Mutations in a minibinder against a bacterial ribosomal subunit interface protein

A leucine at the start of a helix lay at the centre of the modelled site on the target, a bacterial ribosomal subunit interface protein. Around it were a threonine, histidines and, farther off, a patch of acidic residues. The binder was a helical protein of 91 residues. Every structure and every statement about binding here came from computation, not from experiment.

Target sequence: MQISVNTDKTIERTAGLEDHVKEVVKTALHRFGEHIGRVDVHLSEGNAQKSSDGDIRCMIEARVNGYQPIAVTDHDATLHQSIHGAADKLQRAIDSALGRLNDSKRHTSQPNFEEAEE

Starting design and initial running best: MSRRERRHVRRMRRLIRAIIQELREYLRAKGMKEAQRLLRRYAREARRLDRKKKFKEALKALQEMAEKAKPEGDPIWDVMYEDIGLAIRKA

Modelled complex:
């Protein structure tokens, strides 16, 4: 899994920030294993006069093998919160995408043997 | 108070709350009881200053707390510390 971290001019891209973002993304996507190729993370700061709160924006785009790229965006008050919020959104989006692929391969309905005979 | 000033007050209040919350969650998760007690004291002062719209002073109090409680070499803490610095520049 290759992870790229990019920031706008207002956010200092330190080794600490890069390491943290990479760790959060790896943890969030670990269970998807080989399905994930490249991940691009973009951090930017909103202008207080142009946005309601001047939030930190975290956008994450993941190349998922066999799918179109999946991109999510989170806006939060801090770098920490925006990074975790975006990672959570990405995890859920990939779960949904892989779930749909699995359903297509297995048929939309399957025999269901309920064990609730007593 | 102007529309721009009202947005600034809301922004600073939201930032101060978010910073206190993320520090609290980190310290609780790490079981750092001494640092948790330190945060409670500094957060009380920061909230007092926030109510007086002394945002930069409130954030500098939280920055001082973060310096005193700094764990050894944790990228999570470094990001939270950077968040405080960014907030000070906006205040």
């Amino acid at each position: 899994m290759q992870i790229s971290v990019n920031t706008d001019k207002t956010i200092e891209r330190t080794a600490g920030l890069e390491d943290h973002v990479k760790e959060v993304v790896k943890t969030a996507l670990h269970r998807f294993g080989e399905h994930i190729g490249r991940v691009d993370v973009h951090l930017s700061e909103g202008n207080a006069q142009k946005s309601s709160d001047g939030d930190i924006r975290c956008m994450i785009e993941a190349r998922v093998n066999g799918y179109q790229p999946i991109a999510v965006t989170d806006h939060d008050a801090t770098l920490h919160q925006s990074i975790h919020g975006a990672a959570d959104k990405l995890q859920r989006a990939i779960d949904s995408a892989l779930g749909r692929l699995n359903d297509s391969k297995r048929h939309t309905s399957q025999p269901n043997f309920e064990e609730a005979e007593e | 108070m102007s529309r721009r000033e009202r947005r600034h007050v809301r922004r600073m209040r939201r930032l101060i709350r978010a910073i206190i919350q993320e520090l609290r969650e980190y310290l609780r998760a790490k079981g750092m009881k001494e640092a948790q007690r330190l945060l409670r004291r500094y957060a009380r002062e920061a909230r007092r200053l926030d109510r007086k719209k002394k945002f930069k002073e409130a954030l500098k109090a939280l920055q001082e707390m973060a310096e005193k409680a700094k764990p050894e070499g944790d990228p999570i803490w470094d990001v939270m510390y950077e968040d405080i610095g960014l907030a000070i520049r906006k205040a």

Mutating Asp83 to Ser, in the binder's fourth helix, left predicted binding unchanged. The aspartate had rested against target Thr78 and Leu79 and hydrogen-bonded to the backbone of Leu79 and His80. Serine kept the Thr78 contact and the bond to Leu79, which apparently sufficed. Like every mutation without a predicted gain, it was not carried forward.

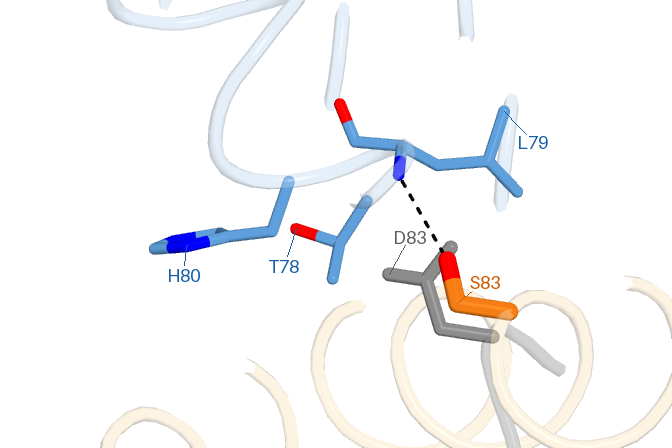
Binder Asp83 to Ser beside target Thr78, Leu79 and His80, with the old side chain gray, the new one orange and target residues blue. Only one of the repeated predictions is pictured each time, with dashes for its possible hydrogen bonds; a bond that most other predictions lack is treated as absent in the text.

With Asp83 to Phe, the design was expected to be a much weaker binder. It could not be placed reliably on the target. A phenyl ring cannot hydrogen-bond to the backbone as aspartate did, and was probably too bulky for the tip of the target helix.

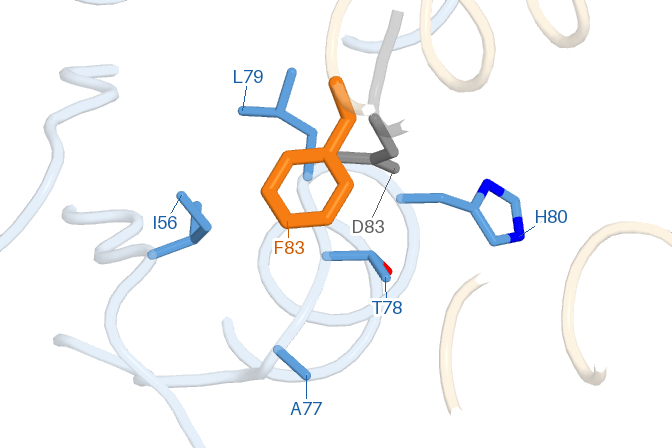
Binder Asp83 to Phe near target Ile56, Thr78, Leu79 and His80.

Asp83 to Asn reduced predicted binding, and the binding geometry became uncertain. Loss of charge alone seemed an unlikely cause, since serine had been tolerated. The position may be sensitive to the exact arrangement of polar atoms, but the contacts did not settle this.

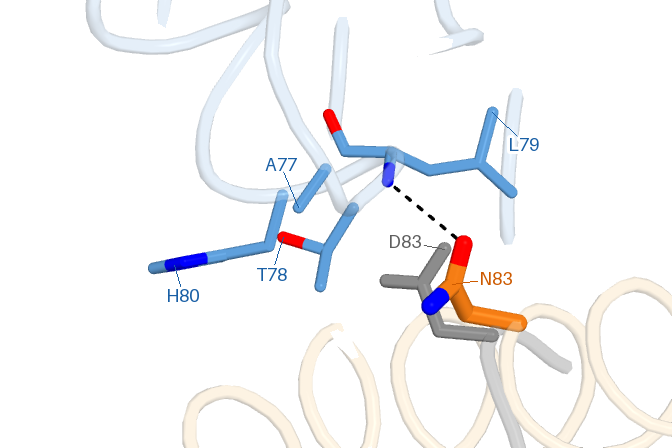
Binder Asp83 to Asn with target Ala77, Thr78, Leu79 and His80.

In the binder's first helix, Arg7 to Leu made no appreciable difference to predicted binding. Arginine had only grazed target Ser52, and leucine was just as loosely associated with target Ala48 and Gln49, suggesting a peripheral position.

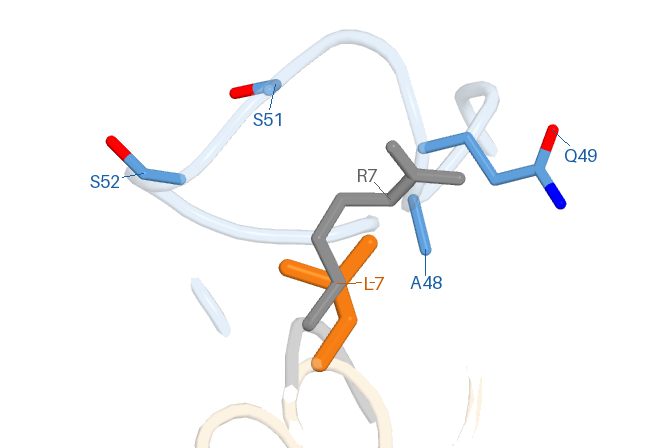
Binder Arg7 to Leu near target Ala48, Gln49 and Ser52.

The predicted effect of Glu22 to Leu, also in the first helix, was strongly negative. Glutamate had hydrogen-bonded to target Thr78 and lain against both it and His80, whereas the leucine design had no dependable placement. Removing the polar group probably cost the first helix an anchor.

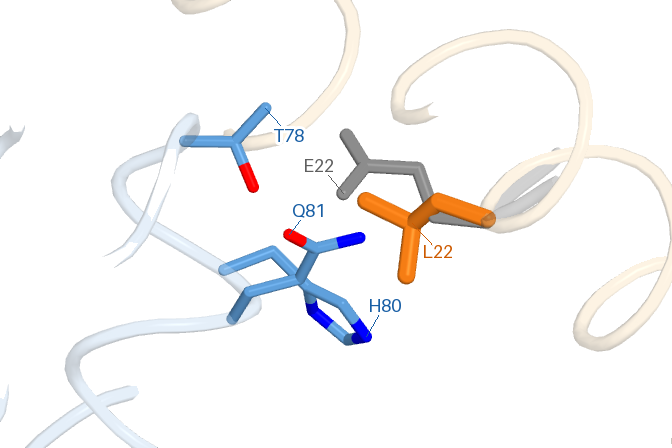
Binder Glu22 to Leu, overlaid on the earlier design's pose, with target Thr78, His80 and Gln81.

The design with Ala18 to Ile, a turn earlier in that helix, was expected to be a weaker binder. Alanine had sat just within reach of target Ala77, Thr78 and Gln81. No convincing complex emerged with isoleucine, whose stiff, branched side chain may have crowded these residues.

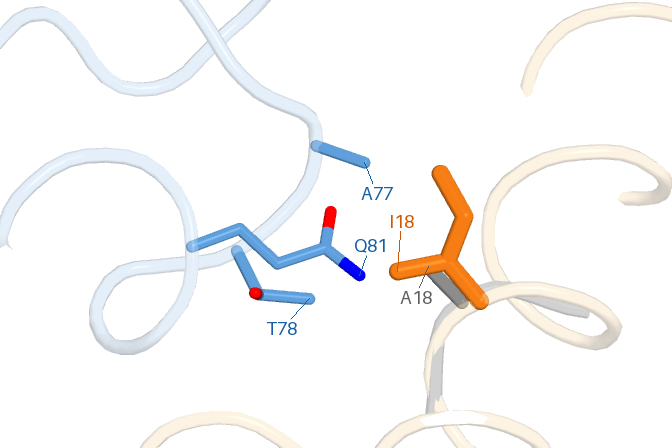
Binder Ala18 to Ile, overlaid on the earlier design's pose, with target Ala77, Thr78 and Gln81.

Predicted binding was unchanged by Arg40 to Lys in the binder's second helix. Neither residue made lasting contact with the target, and the exchange preserved the positive charge.

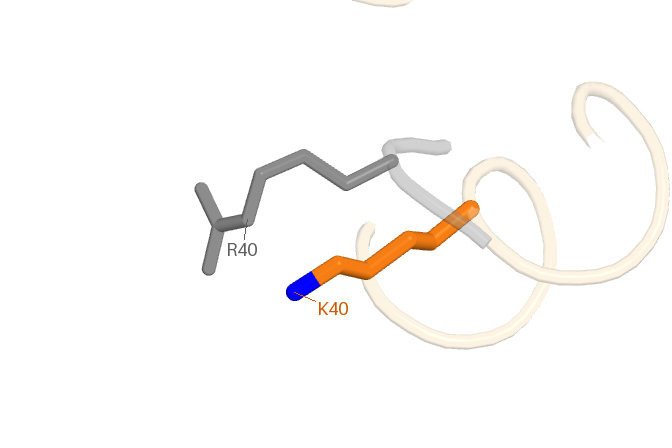
Binder Arg40 to Lys, with no target residue near enough to be drawn.

Lys90 to Tyr, near the end of the fourth helix, greatly reduced predicted binding. Lysine had leaned on target Glu45 and formed a salt bridge with it, while the tyrosine design could not be positioned with confidence. A rigid aromatic ring may have been a poor match for this acidic patch.

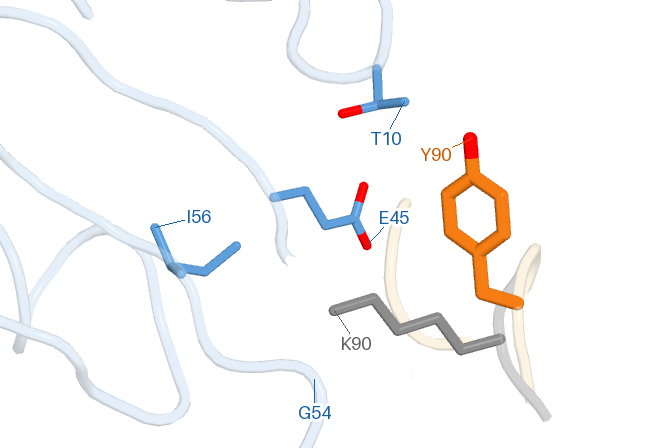
Binder Lys90 to Tyr, overlaid on the earlier design's pose, with target Thr10, Glu45 and Ile56.

Arg14 to Gly, in the first helix, had a large negative predicted effect. Arginine had formed a salt bridge with target Asp53, and without it the modelled complex was unreliable. Glycine both removes the side chain and tends to destabilize helices, so either could have been responsible.

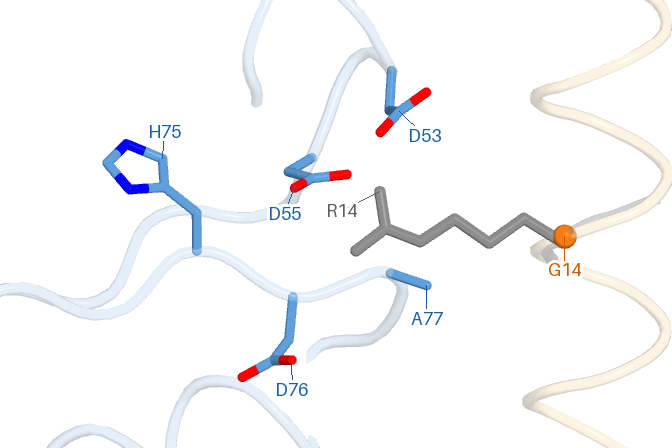
Binder Arg14 to Gly, overlaid on the earlier design's pose, with target Asp53, Asp55 and Ala77.

Glu82 to Gln, in the fourth helix, greatly improved predicted binding. Glutamate had simply rested against target Leu79. Glutamine kept that contact and also reached target Glu12, hydrogen-bonding to its backbone. An amide can donate a hydrogen bond where a carboxylate cannot, and it avoids repulsion from the acidic Glu12, both plausible reasons for the gain. This design became the running best.

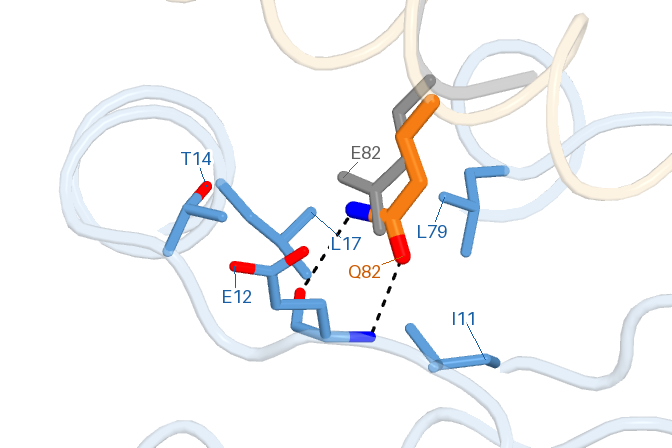
Binder Glu82 to Gln with target Ile11, Glu12 and Leu79.

On the Gln82 background, Ala18 to Glu had a neutral predicted effect. Alanine's faint contacts with target Ala77, Thr78 and Gln81 disappeared, while binder Glu22 gained a hydrogen bond to target Gln81. Size alone therefore did not explain the isoleucine result; the more flexible glutamate may have been able to turn away.

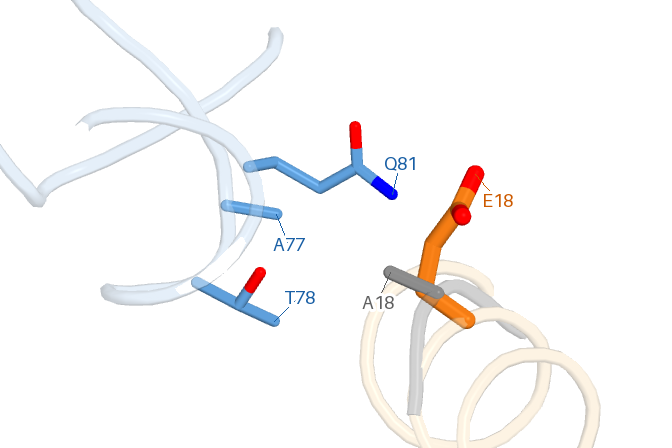
Binder Ala18 to Glu near target Ala77, Thr78 and Gln81.

With Val79 to Tyr in the fourth helix, the design was expected to be a much weaker binder. Valine had nestled among target Leu17, His20, Leu79 and His80. Tyrosine touched the same residues and added hydrogen bonds to the histidines, but binder Pro75 lost contact with target Asp19 and His20. The larger ring probably pushed that end of the helix away, at a cost the new bonds could not repay.

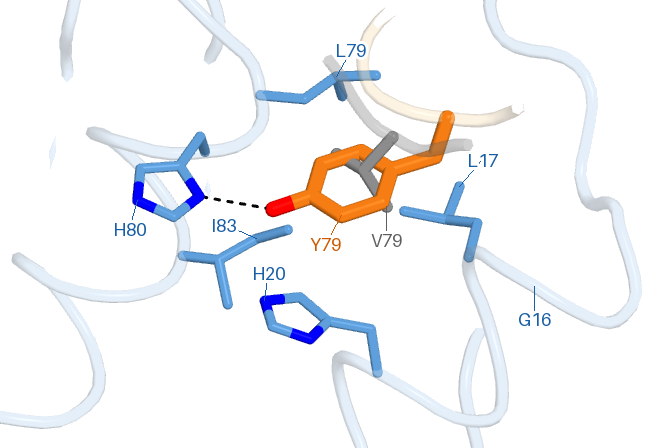
Binder Val79 to Tyr among target Leu17, His20, Leu79 and His80.

Lys90 to Asn left predicted binding about level with the running best. A hydrogen bond replaced the salt bridge to target Glu45, and binder Arg14 regained its salt bridge to target Asp53. Binder position 90 thus seemed not to require a positive charge, which pointed to shape or bulk as tyrosine's problem.

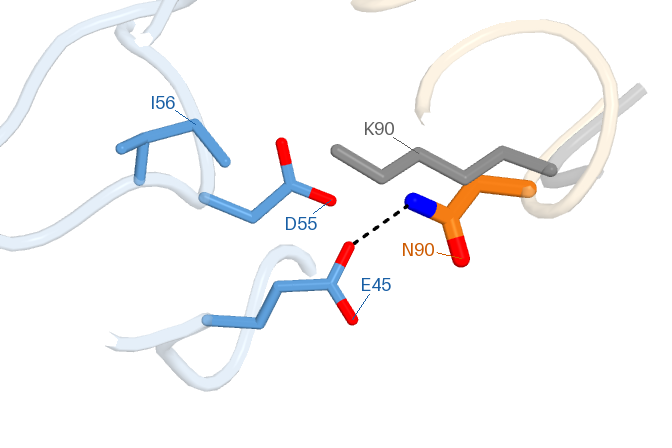
Binder Lys90 to Asn with target Glu45, Asp55 and Ile56.

The predicted effect of Ile19 to Leu, in the first helix, was negligible. Leucine sat more fully against target Thr78 than isoleucine had, and binder Glu22 gained contact and a hydrogen bond with target Gln81. The contacts did not explain why these additions brought no benefit.

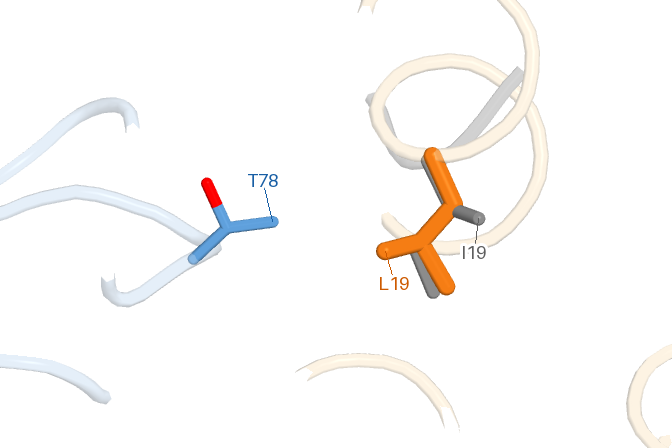
Binder Ile19 to Leu beside target Thr78.

With Ile76 to Glu in the fourth helix, the design was expected to be a stronger binder. Isoleucine had lain against target His20. Glutamate preserved that contact and extended to target His80, forming a hydrogen bond. Its carboxylate likely suited the histidines better than a purely hydrocarbon side chain. This design, carrying both Gln82 and Glu76, became the running best.

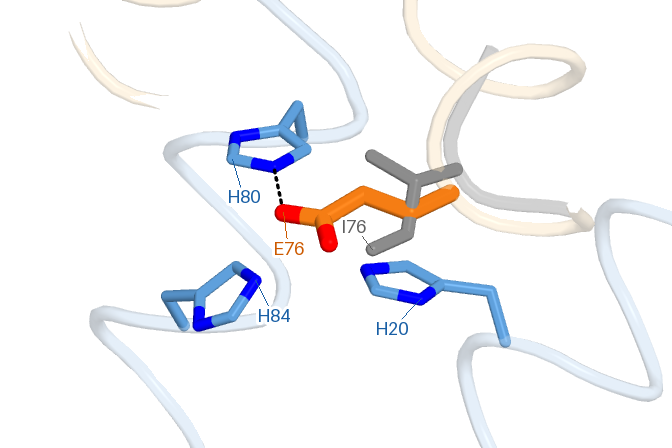
Binder Ile76 to Glu with target His20, His80 and His84.

Lys90 to Arg neither improved nor reduced predicted binding. In the running best, lysine lay against target Glu45 and formed salt bridges with both it and Asp55. Arginine retained only the bridge to Glu45, consistent with a polar link to that residue being enough.

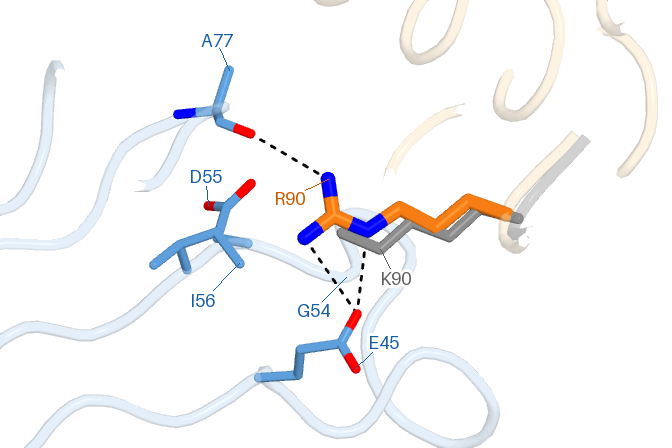
Binder Lys90 to Arg near target Glu45, Gly54 and Asp55.

After Arg11 to Tyr in the first helix, predicted binding was essentially unchanged. Arginine's salt bridge to target Asp55 gave way to contacts and backbone hydrogen bonds with target Asp53 and Gly54. Meanwhile, binder Arg14 paired with target Asp55, and binder Lys90 bonded to the backbone of target Gly54. The loss and the gains appeared to cancel.

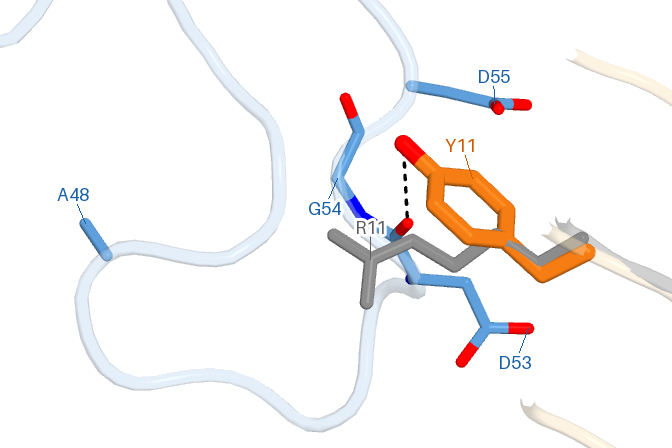
Binder Arg11 to Tyr with target Asp53, Gly54 and Asp55.

The best design overall combined Glu82 to Gln with Ile76 to Glu. Its interface was modelled with confidence, and it was expected to be a much stronger binder than the starting design.

Final sequence: MSRRERRHVRRMRRLIRAIIQELREYLRAKGMKEAQRLLRRYAREARRLDRKKKFKEALKALQEMAEKAKPEGDPEWDVMYQDIGLAIRKA

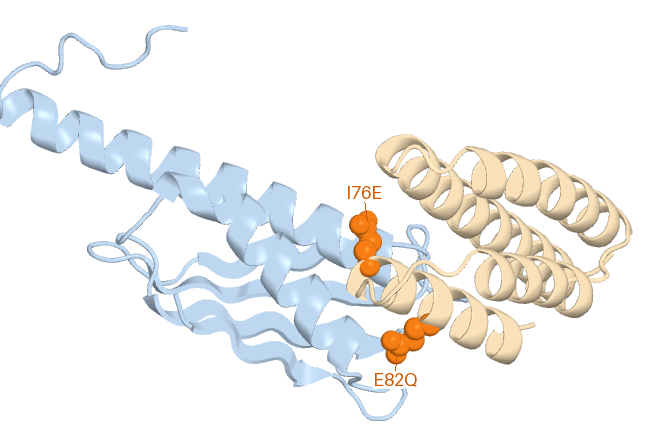
The whole final complex, with the target pale blue, the binder pale orange and the mutated binder side chains Glu76 and Gln82 as orange spheres.

The predictions favored a binder whose fourth helix covered target Leu79 and His80, with a compact hydrophobic residue, Val79, surrounded by well-placed polar ones. These were a neutral amide at binder position 82 for the backbone of target Glu12, glutamate at 76 for the target histidines, and aspartate or serine at 83 for the backbone at the start of the target helix. Binder Leu15, Pro75, Met80 and Leu86 added nonpolar contacts but were not varied. In the first helix, the predictions favored keeping Glu22 against target Thr78 and retaining Arg14, while at binder position 90 lysine, arginine or asparagine could each engage target Glu45. They disfavored the aromatic residues tried at binder positions 79, 83 and 90, as well as asparagine at 83, isoleucine at 18, leucine at 22 and glycine at 14.